The starting design was a helical minibinder of 93 residues, set against threonylcarbamoyl-AMP synthase from Halorhodospira halophila. Structures and outcomes alike were computed rather than measured, with each effect drawn from a comparison of predicted interfaces.

Target sequence: MNECPPGTRPFRVRHAAAELRQGGVVAYPTEAVWGLGCDPRNADAVARLLALKGRPERQGLILIAAESRQLARYLAPLPAEWAETIQASWPGPMTWVLPASTRAPRWVSGGRDTLAVRVTAHPVAAALCSAFGGALVSTSANPSARRPARSVAEVRRYFGTRIDALVPGRLGGLERPTPIRDGRSGAYLRR

Starting design: MARLSREDRRDIRFMDDRERRLFFAAYFLGREGRAGRPEVERFRRLLRDELGFSLDDLLAVSPEEVRALAREIGFEDFLAEPPDAYDERDRRR

Predicted starting complex, target first:
Amino acid sequence: MNECPPGTRPFRVRHAAAELRQGGVVAYPTEAVWGLGCDPRNADAVARLLALKGRPERQGLILIAAESRQLARYLAPLPAEWAETIQASWPGPMTWVLPASTRAPRWVSGGRDTLAVRVTAHPVAAALCSAFGGALVSTSANPSARRPARSVAEVRRYFGTRIDALVPGRLGGLERPTPIRDGRSGAYLRR
Amino acid sequence: MARLSREDRRDIRFMDDRERRLFFAAYFLGREGRAGRPEVERFRRLLRDELGFSLDDLLAVSPEEVRALAREIGFEDFLAEPPDAYDERDRRR
Repeated sequence: MNECPPGTRPFRVRHAAAELRQGGVVAYPTEAVWGLGCDPRNADAVARLLALKGRPERQGLILIAAESRQLARYLAPLPAEWAETIQASWPGPMTWVLPASTRAPRWVSGGRDTLAVRVTAHPVAAALCSAFGGALVSTSANPSARRPARSVAEVRRYFGTRIDALVPGRLGGLERPTPIRDGRSGAYLRR
Repeated sequence: MARLSREDRRDIRFMDDRERRLFFAAYFLGREGRAGRPEVERFRRLLRDELGFSLDDLLAVSPEEVRALAREIGFEDFLAEPPDAYDERDRRR
């Protein structure tokens, strides 16, 4: 069957969500580049994702969500003044490094007491989080030291059939990976 | 005759009932209808925009294969009572 015009296709999102629940690793478009994701609570899934990238656990991973309640279990309570600024940036491209709760998996935080989190405005990524029913690990779709994939063809070139599902869609138009800010100071950790 | 790819068959398995009705209605109306009829063109657009399939490519797949798929996914009731929505105003009893 030939490829059709880009857009969200709910059944492909449902398929990827089913793979995620079974501990699979999936690829999907994000604001700037293609991402890989998995269930953050599944240690084996996260380990497999890190192995695909050649990425050490200590570097940590980002969590994305469709809405902030999906992140709540992973985060410590925030001072009200922080929460207002952070909530005003979401849904959007800003990733915040915030205090982690005791339920944050160490294989996601890299052993830190903080987590990098984002409520994404990207329609495919958000739909995937909603269909999965929670926050997802998110990282660029590339082995370490390689440029992030910007197309399905590049995702397949890097990973072949070692990913369990791929959700088609367009990138969100950012030229650079999403920015990262520290929640306490507001300082940019990545622009 | 073209065949449905394994990926297409997996995707169809994850369609909900409304999406499956659209998929099968577009196929059978397209097989029986004439190009340019409003009903066929409406389903062509919906199939493309909501499900991501080209009607022309899909029409190359045999009806036997499409009916077998419907049976495999438990959607046989639709095949027994297919929608009669393409230009039926001129051909209805």

The binder's first helix lay against a helix of the target. Its Phe14 rested on target Phe11, Arg14, His15 and Ala18, while binder Asp11, Met15 and Leu51 also gathered around target Phe11. Salt bridges joined binder Arg10 to target Glu19, binder Asp11 to target Arg12, and binder Glu19 to target Arg14.

All mutations were in the binder. Each variant was made from, and compared with, the best design so far, called the working design.

## Variant 1: Leu51

Mutating Leu51 to Tyr, in the third helix, was predicted to diminish binding. Leucine had packed against target Phe11, and the variant could not be placed with confidence. A larger ring with a polar tip may have fitted poorly there.

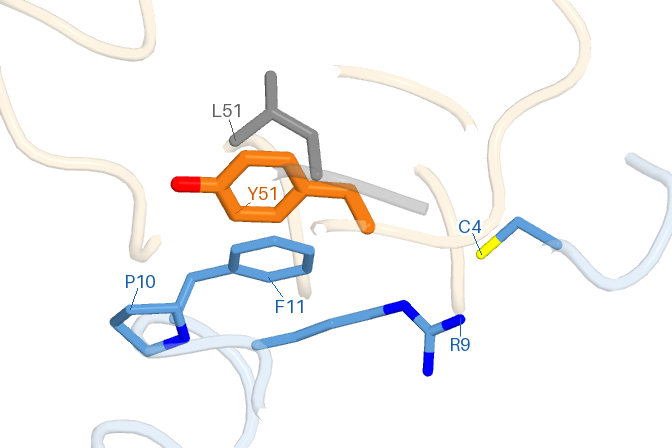
Leu51 to Tyr laid onto the earlier pose, with the old side chain gray, the new one orange, and target residues including Pro10 and Phe11 blue. In every panel, a dashed line is a polar contact in that particular model; only those that persist from model to model count as bonds in the text.

## Variant 2: Asp11, Glu50 and Leu58

Asp11 to Ile, Glu50 to Tyr and Leu58 to Pro together reduced predicted binding. No reliable pose emerged. Isoleucine could not keep the salt bridge to target Arg12, and proline may have disturbed the fourth helix, but the effects could not be separated.

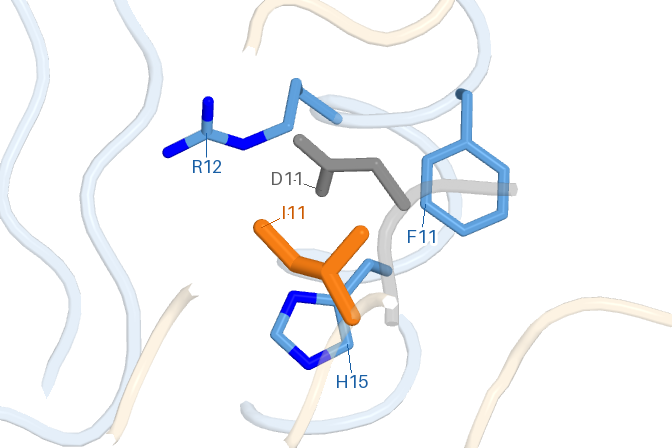
Asp11 to Ile beside target Phe11, Arg12 and His15.

## Variant 3: Phe14

With Phe14 changed to Met, predicted binding was reduced and the binder's placement became uncertain. A flexible chain probably could not replace the broad, flat ring that had lain against target Phe11 and His15.

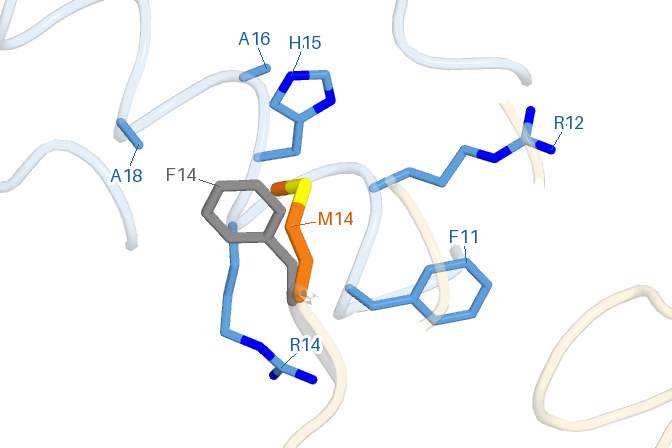
Phe14 to Met laid onto the earlier pose, among target Phe11, Arg14, His15 and Ala18.

## Variant 4: Arg48 and Gly52

Arg48 to Leu, paired with Gly52 to Val, was predicted to diminish binding. Arg48 had made no lasting contact, and Gly52 had only grazed target Arg9. The loop after the third helix may have needed glycine's backbone freedom, though there was no dependable pose to confirm this.

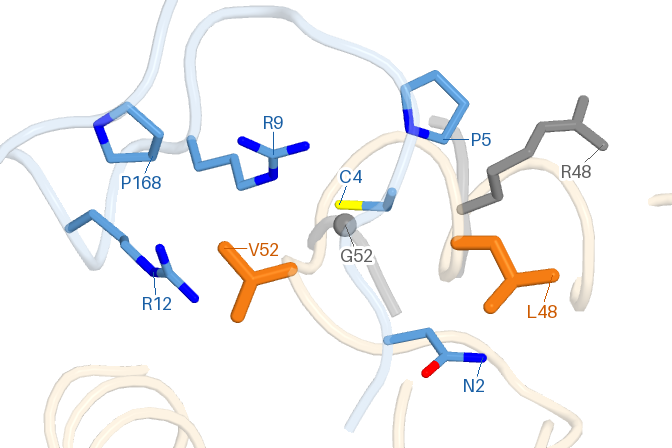
Gly52 to Val and Arg48 to Leu laid onto the earlier pose, near target Arg9, Arg12 and Pro168.

## Variant 5: Phe14, Arg48 and Leu58

Combining Phe14 to Met, Arg48 to Lys and Leu58 to His reduced predicted binding. The pose was again uncertain. Of the replaced residues only Phe14 had held the target, and its mutation had already been unfavorable alone, making it a plausible cause.

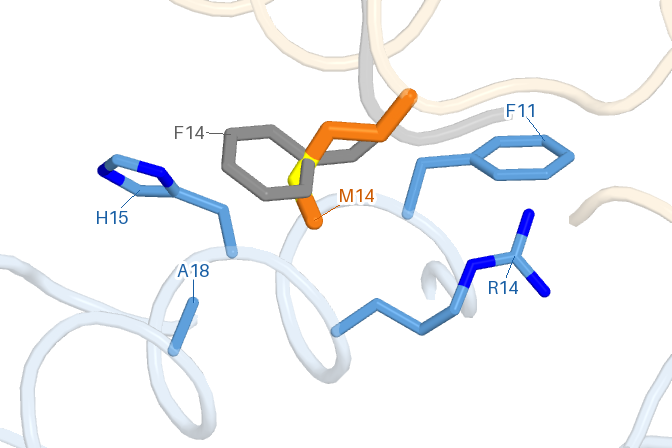
Phe14 to Met with target Phe11, Arg14, His15 and Ala18.

## Variant 6: Glu7

Glu7 to Met, in the first helix, was predicted to boost binding greatly. Glutamate had merely brushed target Arg156, whereas methionine packed against Ala165 in a target strand, suggesting that this spot suited a nonpolar chain.

The pose also shifted. Binder Asp8 gained a salt bridge to target Arg12, and hydrogen bonds formed from binder Arg10 to the backbone of target Asp164 and from binder Asp11 to target His15. Binder Phe14 lost its contact with target Phe11. This variant became the working design.

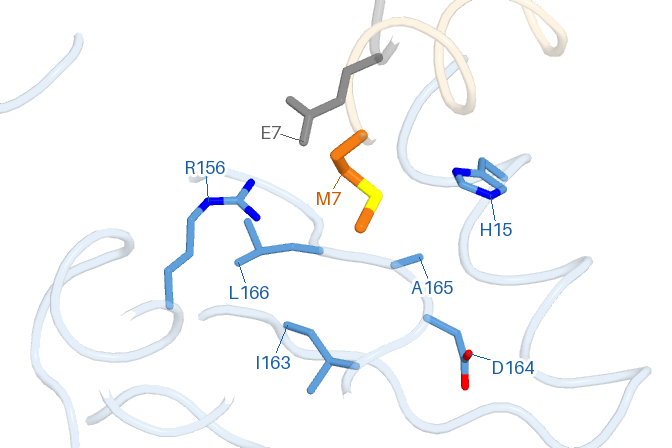
Glu7 to Met among target Arg156, Ile163, Ala165 and Leu166.

## Variant 7: Arg10

Changing Arg10 to Asn sharply reduced predicted binding and left no trustworthy pose. Arginine had lain against target His15, paired with target Glu19 and reached the backbone of target Asp164. The short, neutral asparagine presumably lacked the reach and charge to do the same.

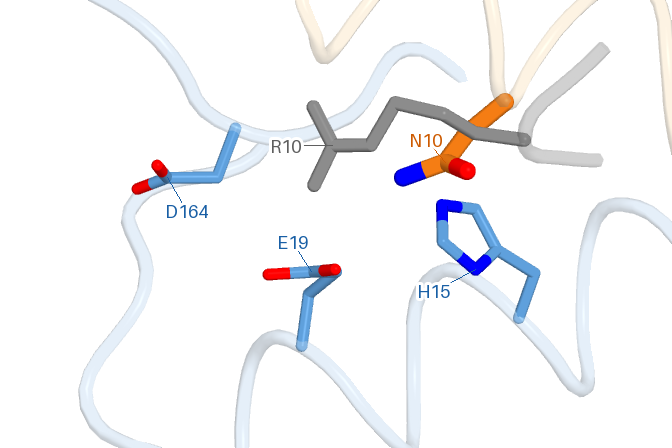
Arg10 to Asn with target His15, Glu19 and Asp164.

## Variant 8: Asp77

Asp77 to Gly left predicted binding essentially unchanged. Neither residue engaged the target from this site in the sixth helix, and the mutation was not kept.

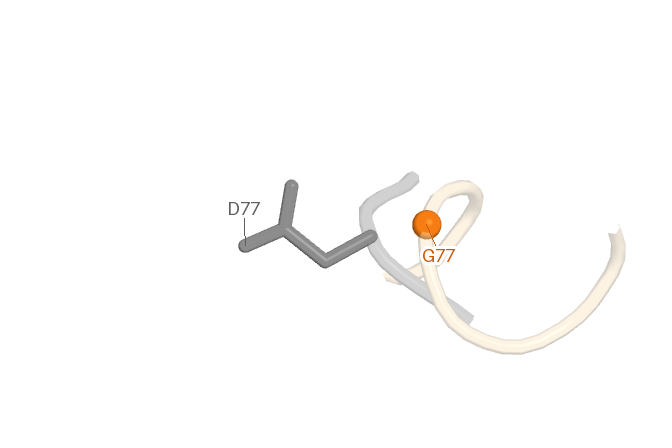
Asp77 to Gly, with no target residue near enough to draw.

## Variant 9: Arg10 and Asp11

Arg10 to Glu together with Asp11 to Glu was predicted to diminish binding severely. The binder could not be positioned reliably. Reversing the charge at position 10 probably set up repulsion with target Glu19 and Asp164, although the longer acid at position 11 may also have contributed.

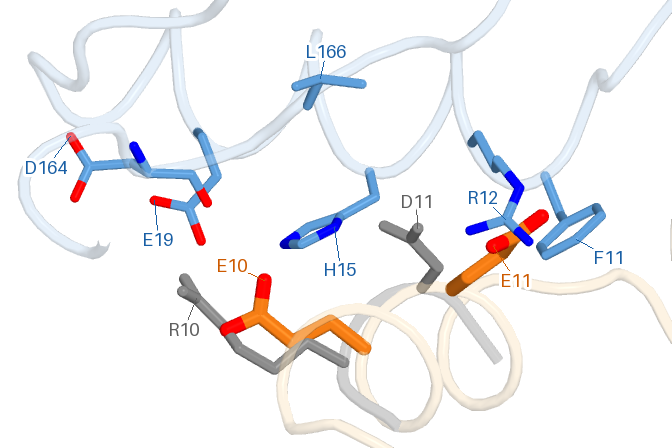
Arg10 to Glu and Asp11 to Glu laid onto the earlier pose, near target Arg12, His15, Glu19 and Asp164.

## Variant 10: Arg6 and Asp11

With Arg6 to Pro and Asp11 to Leu, predicted binding improved. Arginine had made no stable contact, but proline, a residue well tolerated at the start of a helix, rested on target Thr161. Leucine packed against target Phe11, Arg12 and His15, giving up aspartate's polar bonds.

Binder Met7 reached target Ile163, binder Phe14 regained target Phe11, and binder Glu50 formed a backbone hydrogen bond with that same residue. Binder Asp8 and Arg10 lost their salt bridges, so the added packing apparently outweighed the lost charge pairs. Both mutations were carried forward, their separate shares unknown.

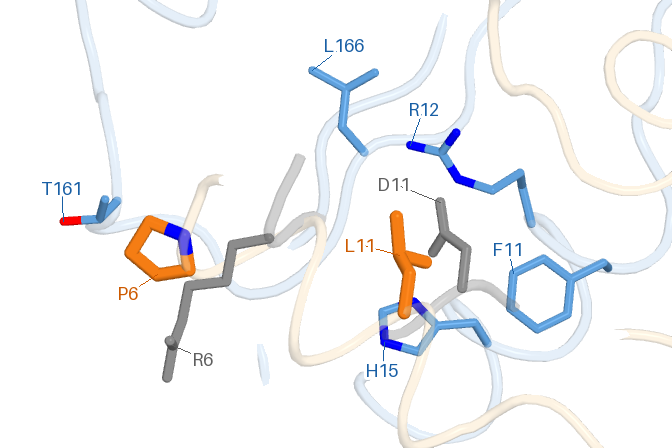
Asp11 to Leu and Arg6 to Pro with target Phe11, Arg12, His15 and Thr161.

## Variant 11: Arg48

Arg48 to Tyr was predicted to boost binding. In the working design, this third-helix arginine had hydrogen-bonded through its backbone to target Arg9, with the positive side chains close together. Tyrosine packed against target Arg9 and Pro168, plausibly relieving repulsion while adding contact surface. It was retained.

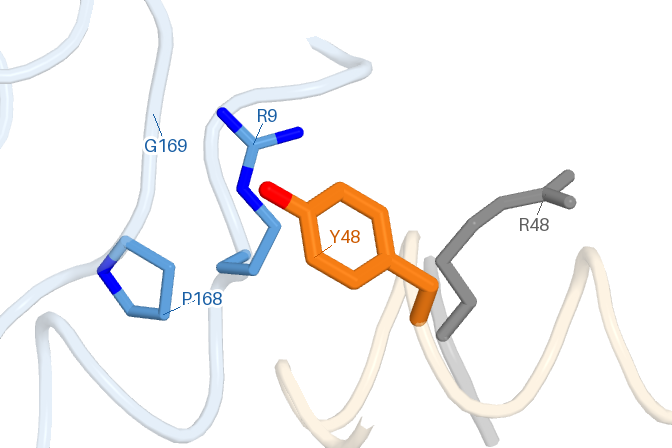
Arg48 to Tyr beside target Arg9, Pro168 and Gly169.

## Variant 12: Ser5 and Arg20

Ser5 to Leu, in the opening loop, and Arg20 to Lys, in the second helix, jointly reduced predicted binding. Neither position held the target before or after, and binder Tyr48 even gained a hydrogen bond to target Arg9. The contacts did not explain the decline.

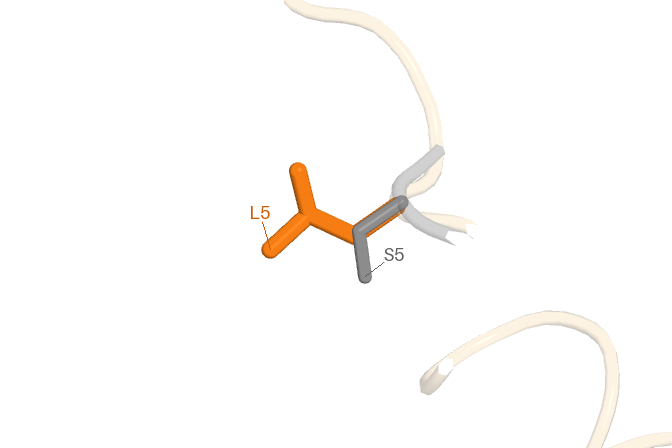
Ser5 to Leu, with no target residue close enough to show.

## Variant 13: Ser5, Leu11 and Ala70

Ser5 to Leu, Leu11 to Ala and Ala70 to Leu together improved predicted binding. This time Leu5 lay against target Arg156 and Gly160. Binder Ala11 still touched target Phe11 and His15 but no longer target Arg12, and binder Met7 added contacts with target Arg156 and Leu166. Binder Leu70, in the fifth helix, made no lasting contact.

The smaller residue at position 11 may have let the first helix settle differently, which could explain why Leu5 now reached the target. No mutation was isolated, and all three entered the working design.

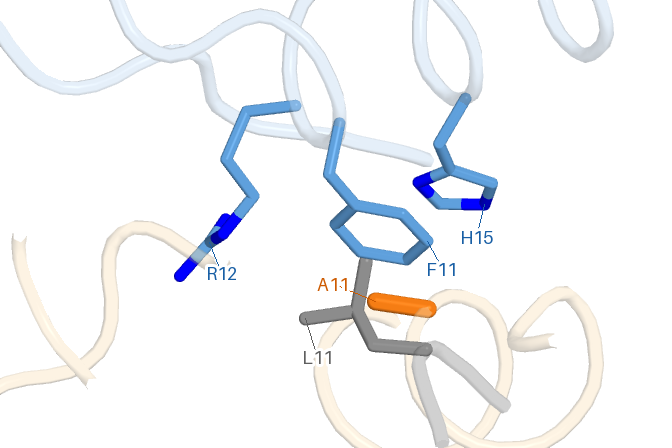
Leu11 to Ala facing target Phe11, Arg12 and His15.

## Variant 14: Tyr48

Returning Tyr48 to Arg made little difference to predicted binding. The packing and backbone hydrogen bond with target Arg9 disappeared, and like charges were neighbors again, so the contacts did not account for the tolerance. Tyrosine stayed, but its earlier advantage seemed to depend on the surrounding sequence.

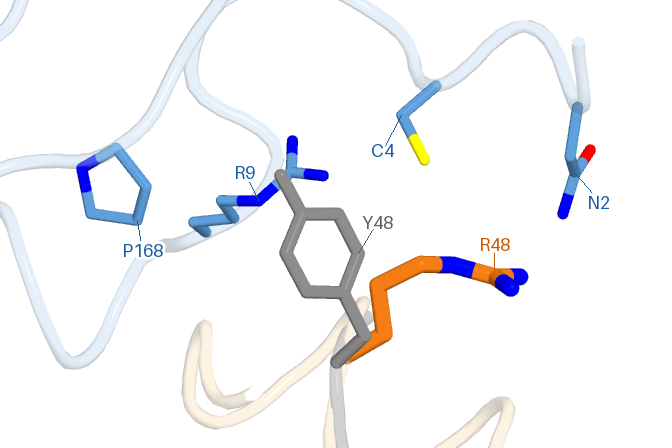
Tyr48 to Arg near target Arg9 and Pro168.

## Variant 15: Arg10 and Asp49

Arg10 to Phe with Asp49 to Tyr was predicted to diminish binding. By this stage Arg10 formed salt bridges with target Glu19 and Asp164, and phenylalanine preserved only the packing against the latter. Binder Tyr49 packed against target Pro6 and Arg9, where aspartate had scarcely reached the target. The lost charge pairs were the likelier cause.

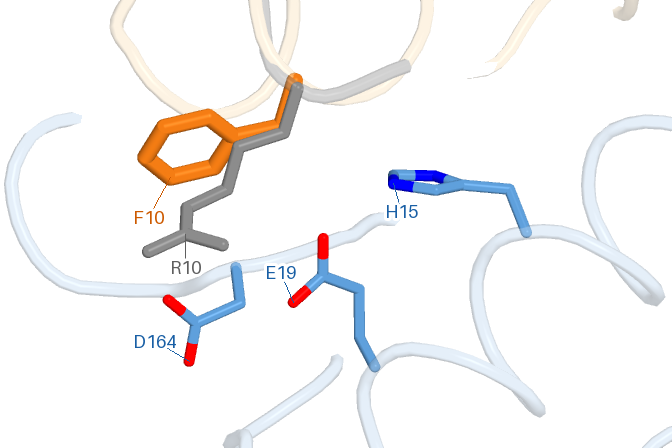
Arg10 to Phe with target His15, Glu19 and Asp164.

## Variant 16: Leu5, Asp8 and Tyr48

After Leu5 to Phe, Asp8 to Gln and Tyr48 to Lys, predicted binding was greatly reduced. Phe5 lost leucine's hold on target Arg156 and Gly160, and binder Gln8 lacked the salt bridge that aspartate had by then formed with target Arg156. Binder Lys48 kept only the backbone hydrogen bond to target Arg9.

Binder Pro6, Met7 and Arg10 also lost contacts, while binder Phe14 and Phe53 gained some. The start of the first helix appeared to have loosened, though no single mutation could be blamed.

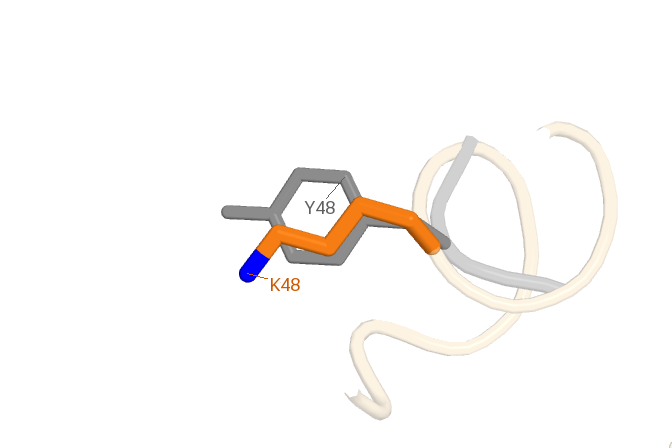
Tyr48 to Lys, with the old binder laid onto the new pose and no target residue near enough to draw.

## Variant 17: Glu19

Mutating binder Glu19 to Ser, in the second helix, left predicted binding about the same. The salt bridge to target Arg14 vanished, as did packing against target Phe11 by binder positions 19 and 11. These contacts seemed dispensable here, but the mutation brought no gain and was not adopted.

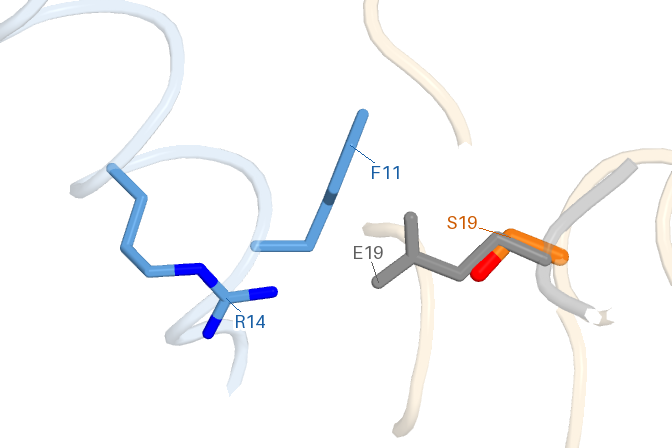
Binder Glu19 to Ser beside target Phe11 and Arg14.

## The resulting design

The best design was variant 13, with predicted binding greatly improved over the start and a confidently modelled interface. It carried Ser5 to Leu, Arg6 to Pro, Glu7 to Met, Asp11 to Ala, Arg48 to Tyr and Ala70 to Leu.

Final design: MARLLPMDRRAIRFMDDRERRLFFAAYFLGREGRAGRPEVERFRRLLYDELGFSLDDLLAVSPEEVRALLREIGFEDFLAEPPDAYDERDRRR

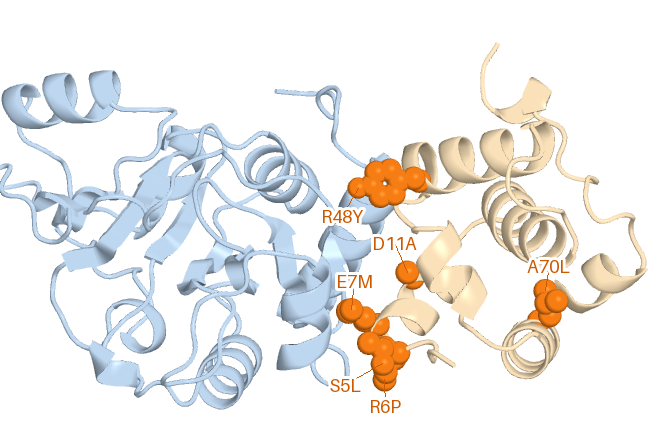
The final complex, with the target pale blue, the binder pale orange, and side chains that differ from the start as orange spheres.

## What the predictions favored

The predictions favored a first helix that spanned two neighboring patches of the target. On the patch around target Phe11 and His15, they preferred aromatic Phe14 to methionine, with binder Met15 and Leu51 also covering target Phe11. Binder position 11 did not need a charge: leucine and then alanine served there, each introduced alongside other mutations.

On the patch from target Arg156 to Leu166, they favored a long nonpolar side chain at binder position 7, where methionine gave the only large gain from a single step. Binder Leu5 and Pro6 extended that packing, and binder Asp8 paired with target Arg156. Between the patches, binder position 10 called for a long, positive side chain able to reach target Glu19 and Asp164. Tyrosine at binder position 48 helped in one setting but mattered little in another.

The changes to avoid were replacing binder Arg10, which reduced predicted binding in every variant that did so, removing the ring of binder Phe14, and enlarging binder Leu51 to tyrosine. Evidence from combined mutations argued more tentatively against replacing binder Gly52, placing proline in the fourth helix, or disturbing binder Leu5 and Asp8 where they met target Arg156.